Scientist: One phenylalanine of our target, cis-3-chloroacrylic acid dehalogenase, lies where the starting minibinder's second helix, third helix and tail meet.

Target: MPIYQCSAPVGLLTDDMKAAVATAITDAHVEATGAPKAFVHVFFHELPSGIAYSAGELDTDISGITGSIRAGRTLEVKQKLVKNIAASWTSITGQSPKQLIVGLNEIDSDITMEYGLILPHPGGEAEWFATHADELDGIQGTGL

Starting binder: SFNYSLEEIMRALYEFVQRLEADPNFSVKLDDVLRAMREFLRTELGITDERDIDQLIVEFRSLF

The predicted pose of the binder on its target:
Amino acid sequence: MPIYQCSAPVGLLTDDMKAAVATAITDAHVEATGAPKAFVHVFFHELPSGIAYSAGELDTDISGITGSIRAGRTLEVKQKLVKNIAASWTSITGQSPKQLIVGLNEIDSDITMEYGLILPHPGGEAEWFATHADELDGIQGTGL
Amino acid sequence: SFNYSLEEIMRALYEFVQRLEADPNFSVKLDDVLRAMREFLRTELGITDERDIDQLIVEFRSLF
């Protein structure tokens, strides 16, 4: 899991920008959580005129990013993730931060299906990895 | 059927995936990473029961 949904007006994102944003979101998630890059998914939705509204009025400029992430991250990790994603988006696209909304949804793993399998609820090992991912360098599998 | 603790297996898988993602010649597409993880469990850790392998893969994915 995690899944990021990016909505932006048609014309804001070039293909090169989408690739750069997808990389930046992936790297932000990896840095915050230690997750393998292969587990991070990013989707883009380009919004034609007439489908986005703010304050009940047509809005041709708003972008939104929603990340669905594993429940149980600390507030500090979640805020760092939101801040890094927002900074990367504005740096890559040139869009004003006033025109961007970034938010996170938390999802329990045991209501997620990936490759036809329901994921288990994380045990004590899962909590340990969530808090120690950056300390795992140098550990090798051995044929004990 | 395991000679290793769950924590030891998860650490070994994590380091293996980190090596895969650092290899410029390896595809980091999820299917390719999962296939490589399965082969790693079989060949390096001697875990050959496919139900055990499936369970270990979903345990690993649940960490992230």

Colleague: That is target Phe39. Every structure and binding outcome here is computed, and none is measured.

Scientist: How does Ala12→Val + Leu45→Trp + Glu59→Ser compare with the start?

Colleague: It is predicted to underperform badly, with no reliable placement on the target. Binder Ala12 and Leu45 have no stable target contacts to lose, and Glu59 only grazes target Pro120, so contacts don't explain it.

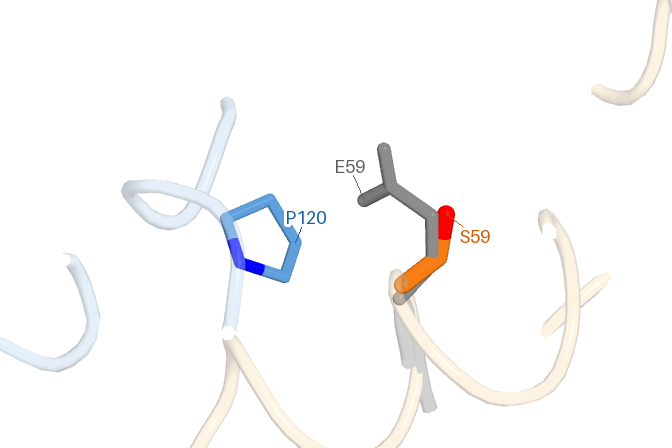
Glu59→Ser near target Pro120, overlaid on the earlier pose, with old side chains gray, new ones orange and target residues blue. Each close-up shows one of several predicted models, with close polar atoms joined by dashes; the text counts only contacts that most of the models share.

Scientist: Gain, loss or no change from Tyr4→Ala + Tyr14→Trp?

Colleague: No real predicted change. In helix 1, Trp14 keeps tyrosine's hydrogen bond to the target Gly34 backbone, so either ring seems serviceable. Binder Ala4 merely brushes the target. We keep the start.

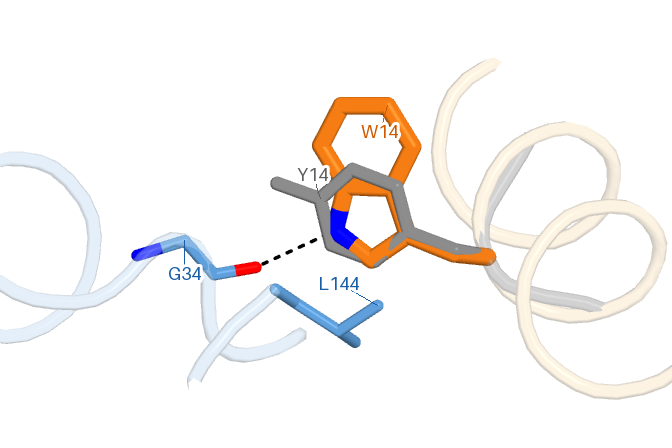
Tyr14→Trp with target Gly34 and Leu144, the old binder overlaid on the new pose.

Scientist: What is expected of Gln55→Leu + Glu59→Ile + Phe60→Leu?

Colleague: Likely improved binding, making this the running best. In helix 3, two largely idle polar residues become hydrophobic contacts: Leu55 meets target Trp128, Phe129, His132 and Ala133, and Ile59 meets target Glu125, Trp128 and Phe129. Leu60 retains target Phe39 but loses Pro36, and the pose shifts. Covering those aromatic rings plausibly helps, though no mutation is isolated.

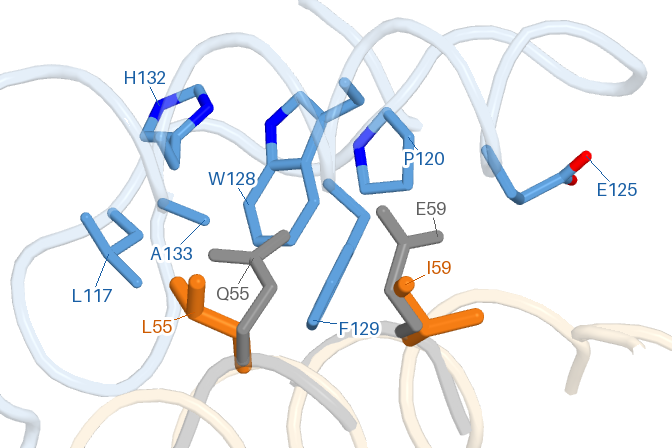
Glu59→Ile and Gln55→Leu near target Trp128, Phe129 and His132, the old binder overlaid on the new pose.

Scientist: What's Val17→Phe + Val28→Leu likely to do?

Colleague: Likely diminish binding sharply, leaving no trustworthy pose. Binder Val17 rests against target Pro36, and loop residue Val28 skims target Ala38. Larger side chains may not fit there.

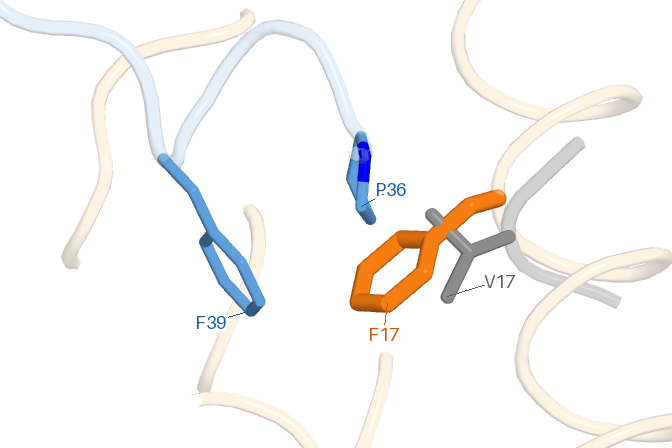
Val17→Phe beside target Pro36 and Phe39.

Scientist: Say we introduce Asp54→Ser + Arg61→Ile. Gain, loss or no real change?

Colleague: A predicted gain, and both carry forward. Binder Ile61 gives up arginine's salt bridge to target Glu114 but still lies against target Phe39 and Tyr115, whose rings may suit a compact hydrocarbon. Binder Ser54, like the aspartate, only grazes target Leu144, although shedding its charge could also matter.

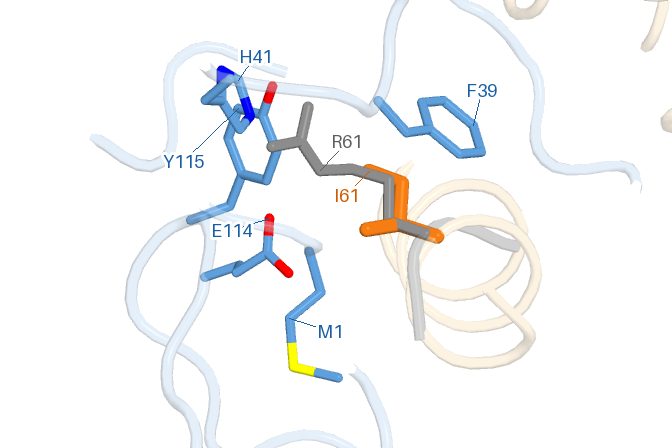
Arg61→Ile among target Phe39, Glu114 and Tyr115.

Scientist: Up, down or flat for Leu60→Lys + Leu63→Ile + Phe64→Tyr?

Colleague: Far down in the prediction. Lys60 nearly loses target Phe39, perhaps because a charge suits that ring poorly. Tyr64 preserves the tail's contacts and Ile63 adds backbone hydrogen bonds to target Arg70 and Arg73, but binder Tyr14 and Glu21 lose theirs to target Gly34 and Ala38.

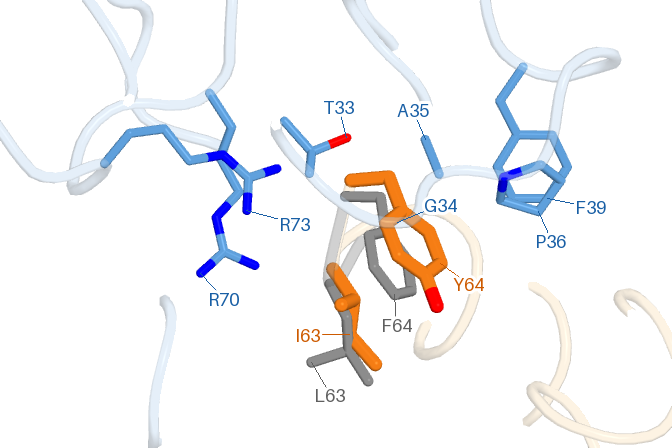
Phe64→Tyr and Leu63→Ile near target Pro36, Phe39, Arg70 and Arg73.

Scientist: How does Ser54→Thr + Val58→Ile + Ile61→Met compare with the running best?

Colleague: It probably underperforms. Thr54 gains contact with target Leu136 and Leu144, Ile58 keeps target Tyr115, Leu117 and Trp128, and Met61 keeps target Phe39 and Tyr115. The contacts leave this decline unexplained.

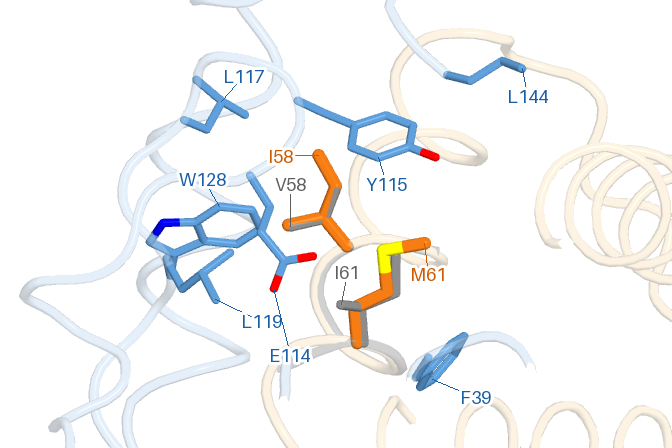
Val58→Ile and Ile61→Met near target Phe39, Tyr115 and Trp128.

Scientist: Gain or loss from Leu30→Tyr + Val58→Ile?

Colleague: A large predicted loss. In helix 2, Tyr30 trades target Ala38 for Phe39, while Ile58 leaves target Tyr115 and reaches Leu119 and Pro120. Binder Phe2 and Leu6 also let go of target Phe129, Glu125 and Ala126, suggesting the binder sits differently.

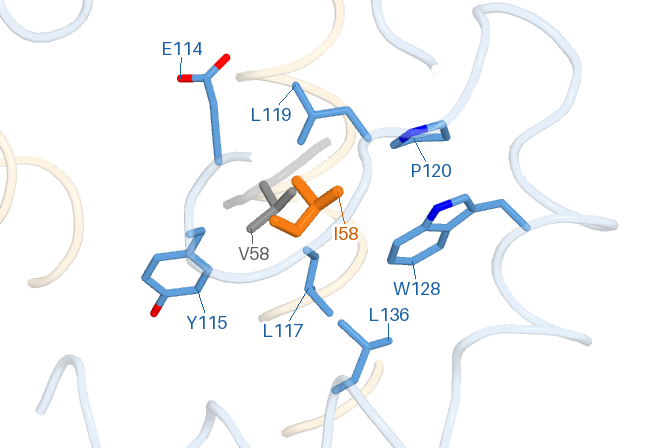
Val58→Ile near target Tyr115, Leu119, Pro120 and Trp128.

Scientist: What is the outlook for Ile59→Leu + Leu60→Ile + Phe64→Ser?

Colleague: Likely severely impaired, with no dependable pose. Serine removes the terminal ring that covers target Gly34, Ala35, Pro36 and Phe39. That is a plausible cause, but the other mutations also reshape side chains facing target aromatics.

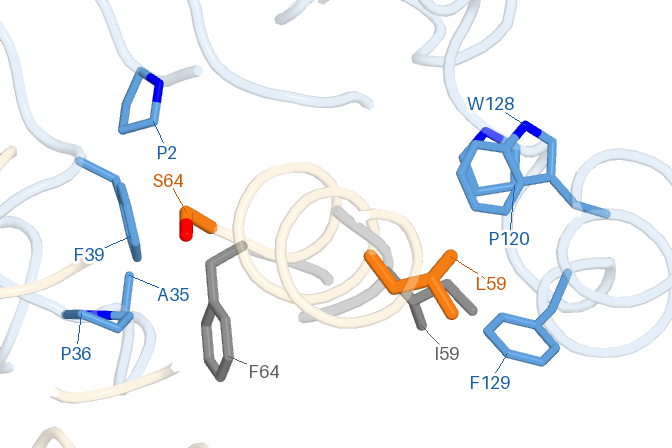
Phe64→Ser and Ile59→Leu with target Pro36, Phe39, Trp128 and Phe129.

Scientist: What might Leu30→Tyr + Leu63→Phe do?

Colleague: Likely weaken binding greatly. Tyr30 keeps target Ala38, adds Phe39 and hydrogen-bonds to Glu114, while binder Phe63 stays as peripheral as leucine. Yet binder Phe2 and Leu6 detach again. Both Tyr30 variants share this, so its bulk may tilt the binder.

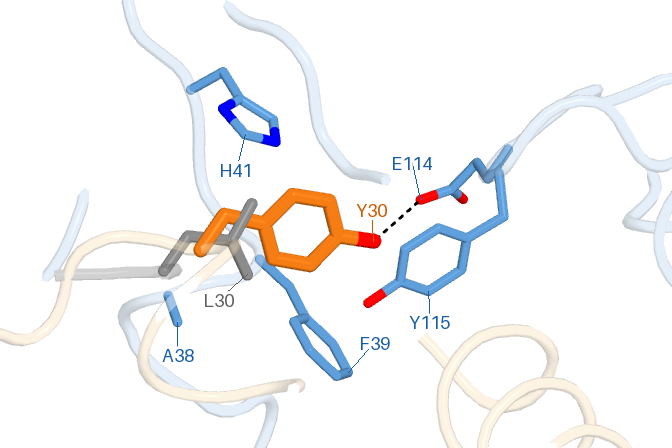
Leu30→Tyr near target Ala38, Phe39 and Glu114.

Scientist: Suppose we make Arg38→Asn + Ser62→Gly + Phe64→Ile. Gain or loss?

Colleague: A steep predicted loss. Binder Asn38 drops arginine's hydrogen bond to the target Leu144 backbone. Gly62 loses serine's backbone bond to target Arg70 and its snug fit against Leu119 and Pro120, and glycine can loosen a helix. Ile64 no longer reaches target Gly34. Any of these could contribute.

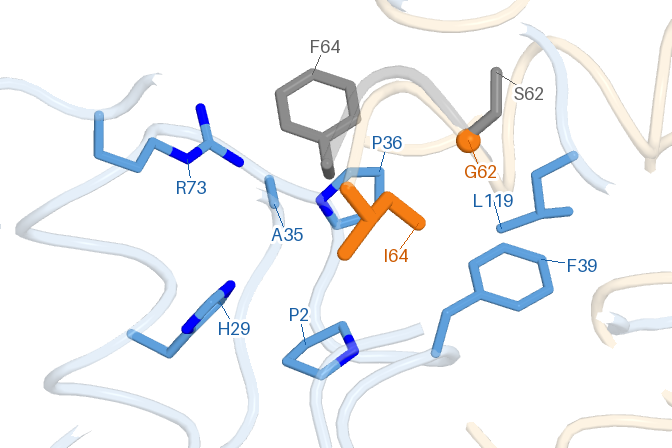
Phe64→Ile and Ser62→Gly near target Pro36, Phe39, Arg73 and Leu119.

Scientist: Up, down or flat with Gln18→Met + Leu34→Phe?

Colleague: Flat, as modelled, so neither is kept. In helix 1, Met18 settles on target Pro36, where glutamine only brushed Gly34. Binder Phe34 retains target Tyr115 but loses Leu144. The effects may cancel, or both be small.

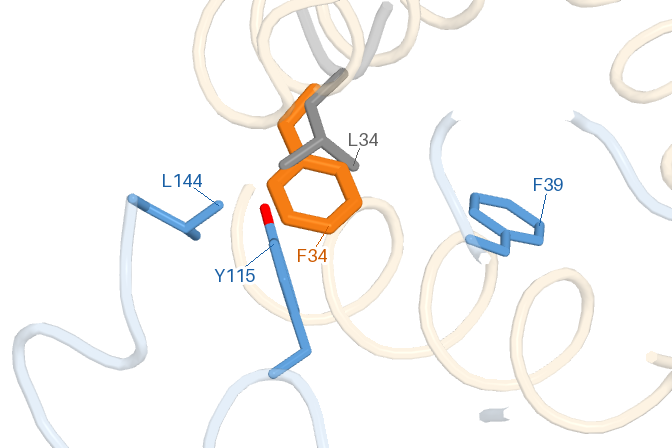
Leu34→Phe beside target Phe39, Tyr115 and Leu144.

Scientist: How does Phe2→Leu + Val58→Ile fare?

Colleague: It probably falls far below the running best. Leu2 loses the phenylalanine's contact with target Phe129, and binder Leu6 and Asp52 come away from the same target helix. Ile58 again leaves target Tyr115 and reaches Leu119 and Pro120. The amino-terminal ring may help seat the binder.

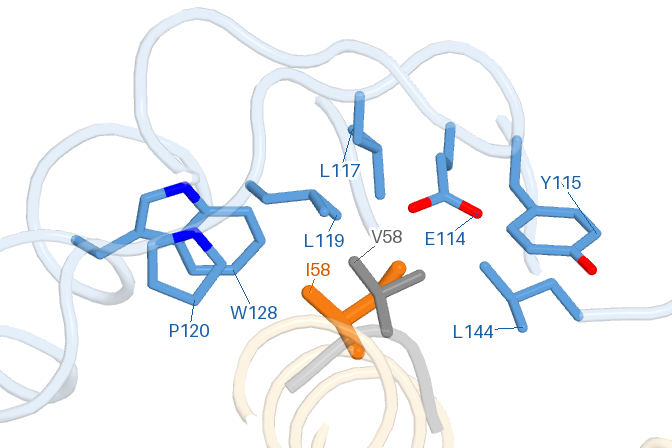
Val58→Ile among target Tyr115, Leu119, Pro120, Trp128 and Leu144.

Scientist: Gain, loss or no change from Arg51→Asp + Ile59→Ala?

Colleague: A heavy predicted loss. Binder Asp51 exchanges a salt bridge with target Asp137 for a hydrogen bond to target Gln140, bringing like charges near each other. Ala59 looks too short to fill isoleucine's place against target Glu125, Trp128 and Phe129. Both could hurt.

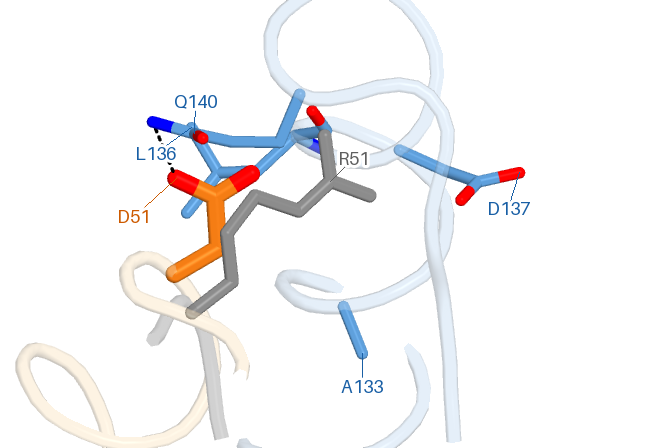
Arg51→Asp near target Leu136, Asp137 and Gln140.

Scientist: What is the forecast for Val33→Tyr + Leu60→Trp?

Colleague: Likely much impaired. Binder Tyr33 still meets only target Ala38. Trp60 adds target Pro36 to Phe39, but binder Phe64 loses Phe39, Tyr14 loses Pro36, and Glu21 loses its hydrogen bond to Ala38. The big rings seem to crowd out their neighbors.

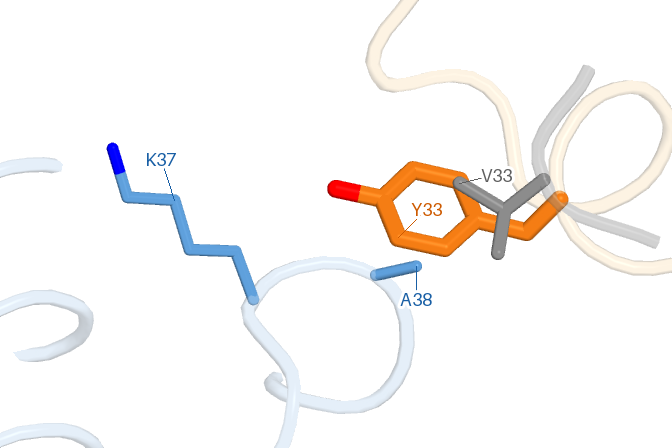
Val33→Tyr beside target Lys37 and Ala38.

Scientist: What's Gln18→Met + Asp52→Glu + Val58→Ile likely to do?

Colleague: Likely enhance binding, and all three are kept. Met18 again gains target Pro36, and Glu52 preserves aspartate's contact with target Phe129. Ile58 holds target Tyr115 and Trp128 while trading Leu117 for Thr142 and Leu144. Since Ile58 also appears in losing variants and Met18 in a neutral one, the benefit may depend on the combination.

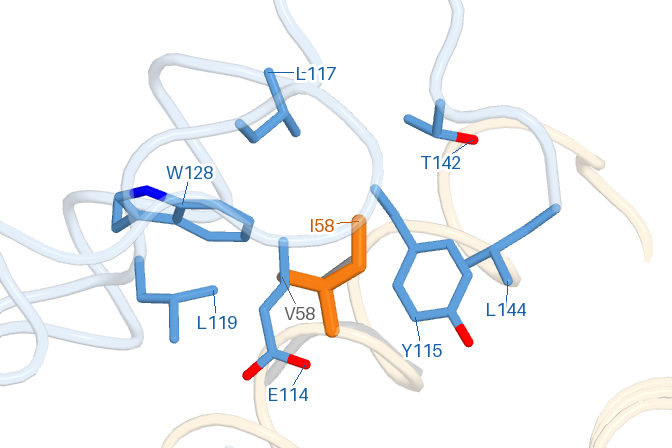
Val58→Ile among target Tyr115, Trp128, Thr142 and Leu144.

Scientist: Which design is best overall?

Colleague: That one, predicted to bind far better than the start, with a confidently modelled interface. It carries Gln18→Met + Asp52→Glu + Asp54→Ser + Gln55→Leu + Val58→Ile + Glu59→Ile + Phe60→Leu + Arg61→Ile.

Final binder: SFNYSLEEIMRALYEFVMRLEADPNFSVKLDDVLRAMREFLRTELGITDEREISLLIIILISLF

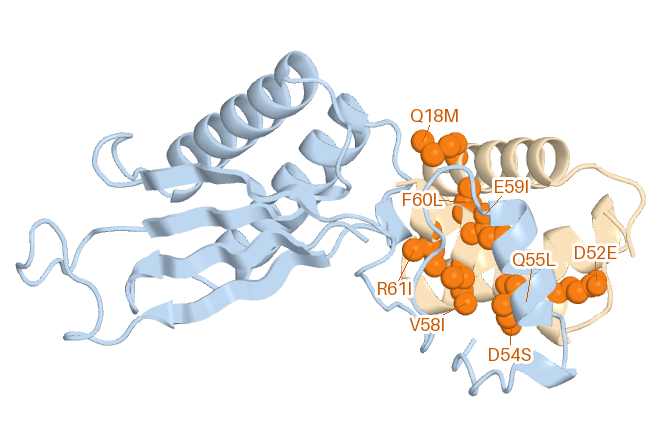
The final complex, with the target pale blue, the binder pale orange and side chains differing from the start as orange spheres.

Scientist: So what does this target want?

Colleague: The predictions favor an aliphatic face on helix 3: Leu55 and Ile59 against target Trp128 and Phe129, Ile58 against Tyr115 and Trp128, and Leu60 and Ile61 against Phe39. They favor aromatic rings at both binder ends, Phe2 on target Phe129 and Phe64 across Gly34, Ala35, Pro36 and Phe39. Binder Tyr14, Glu21, Arg38 and Ser62 supply hydrogen bonds around this hydrophobic center.

They disfavor large rings at binder positions 17, 30 and 33, lysine or tryptophan at 60, an acid at 51, and trimming 2, 59, 62 or 64. These mutations all come in combinations, so each warning is an inference. In these models, a new contact is poor compensation when established ones come loose.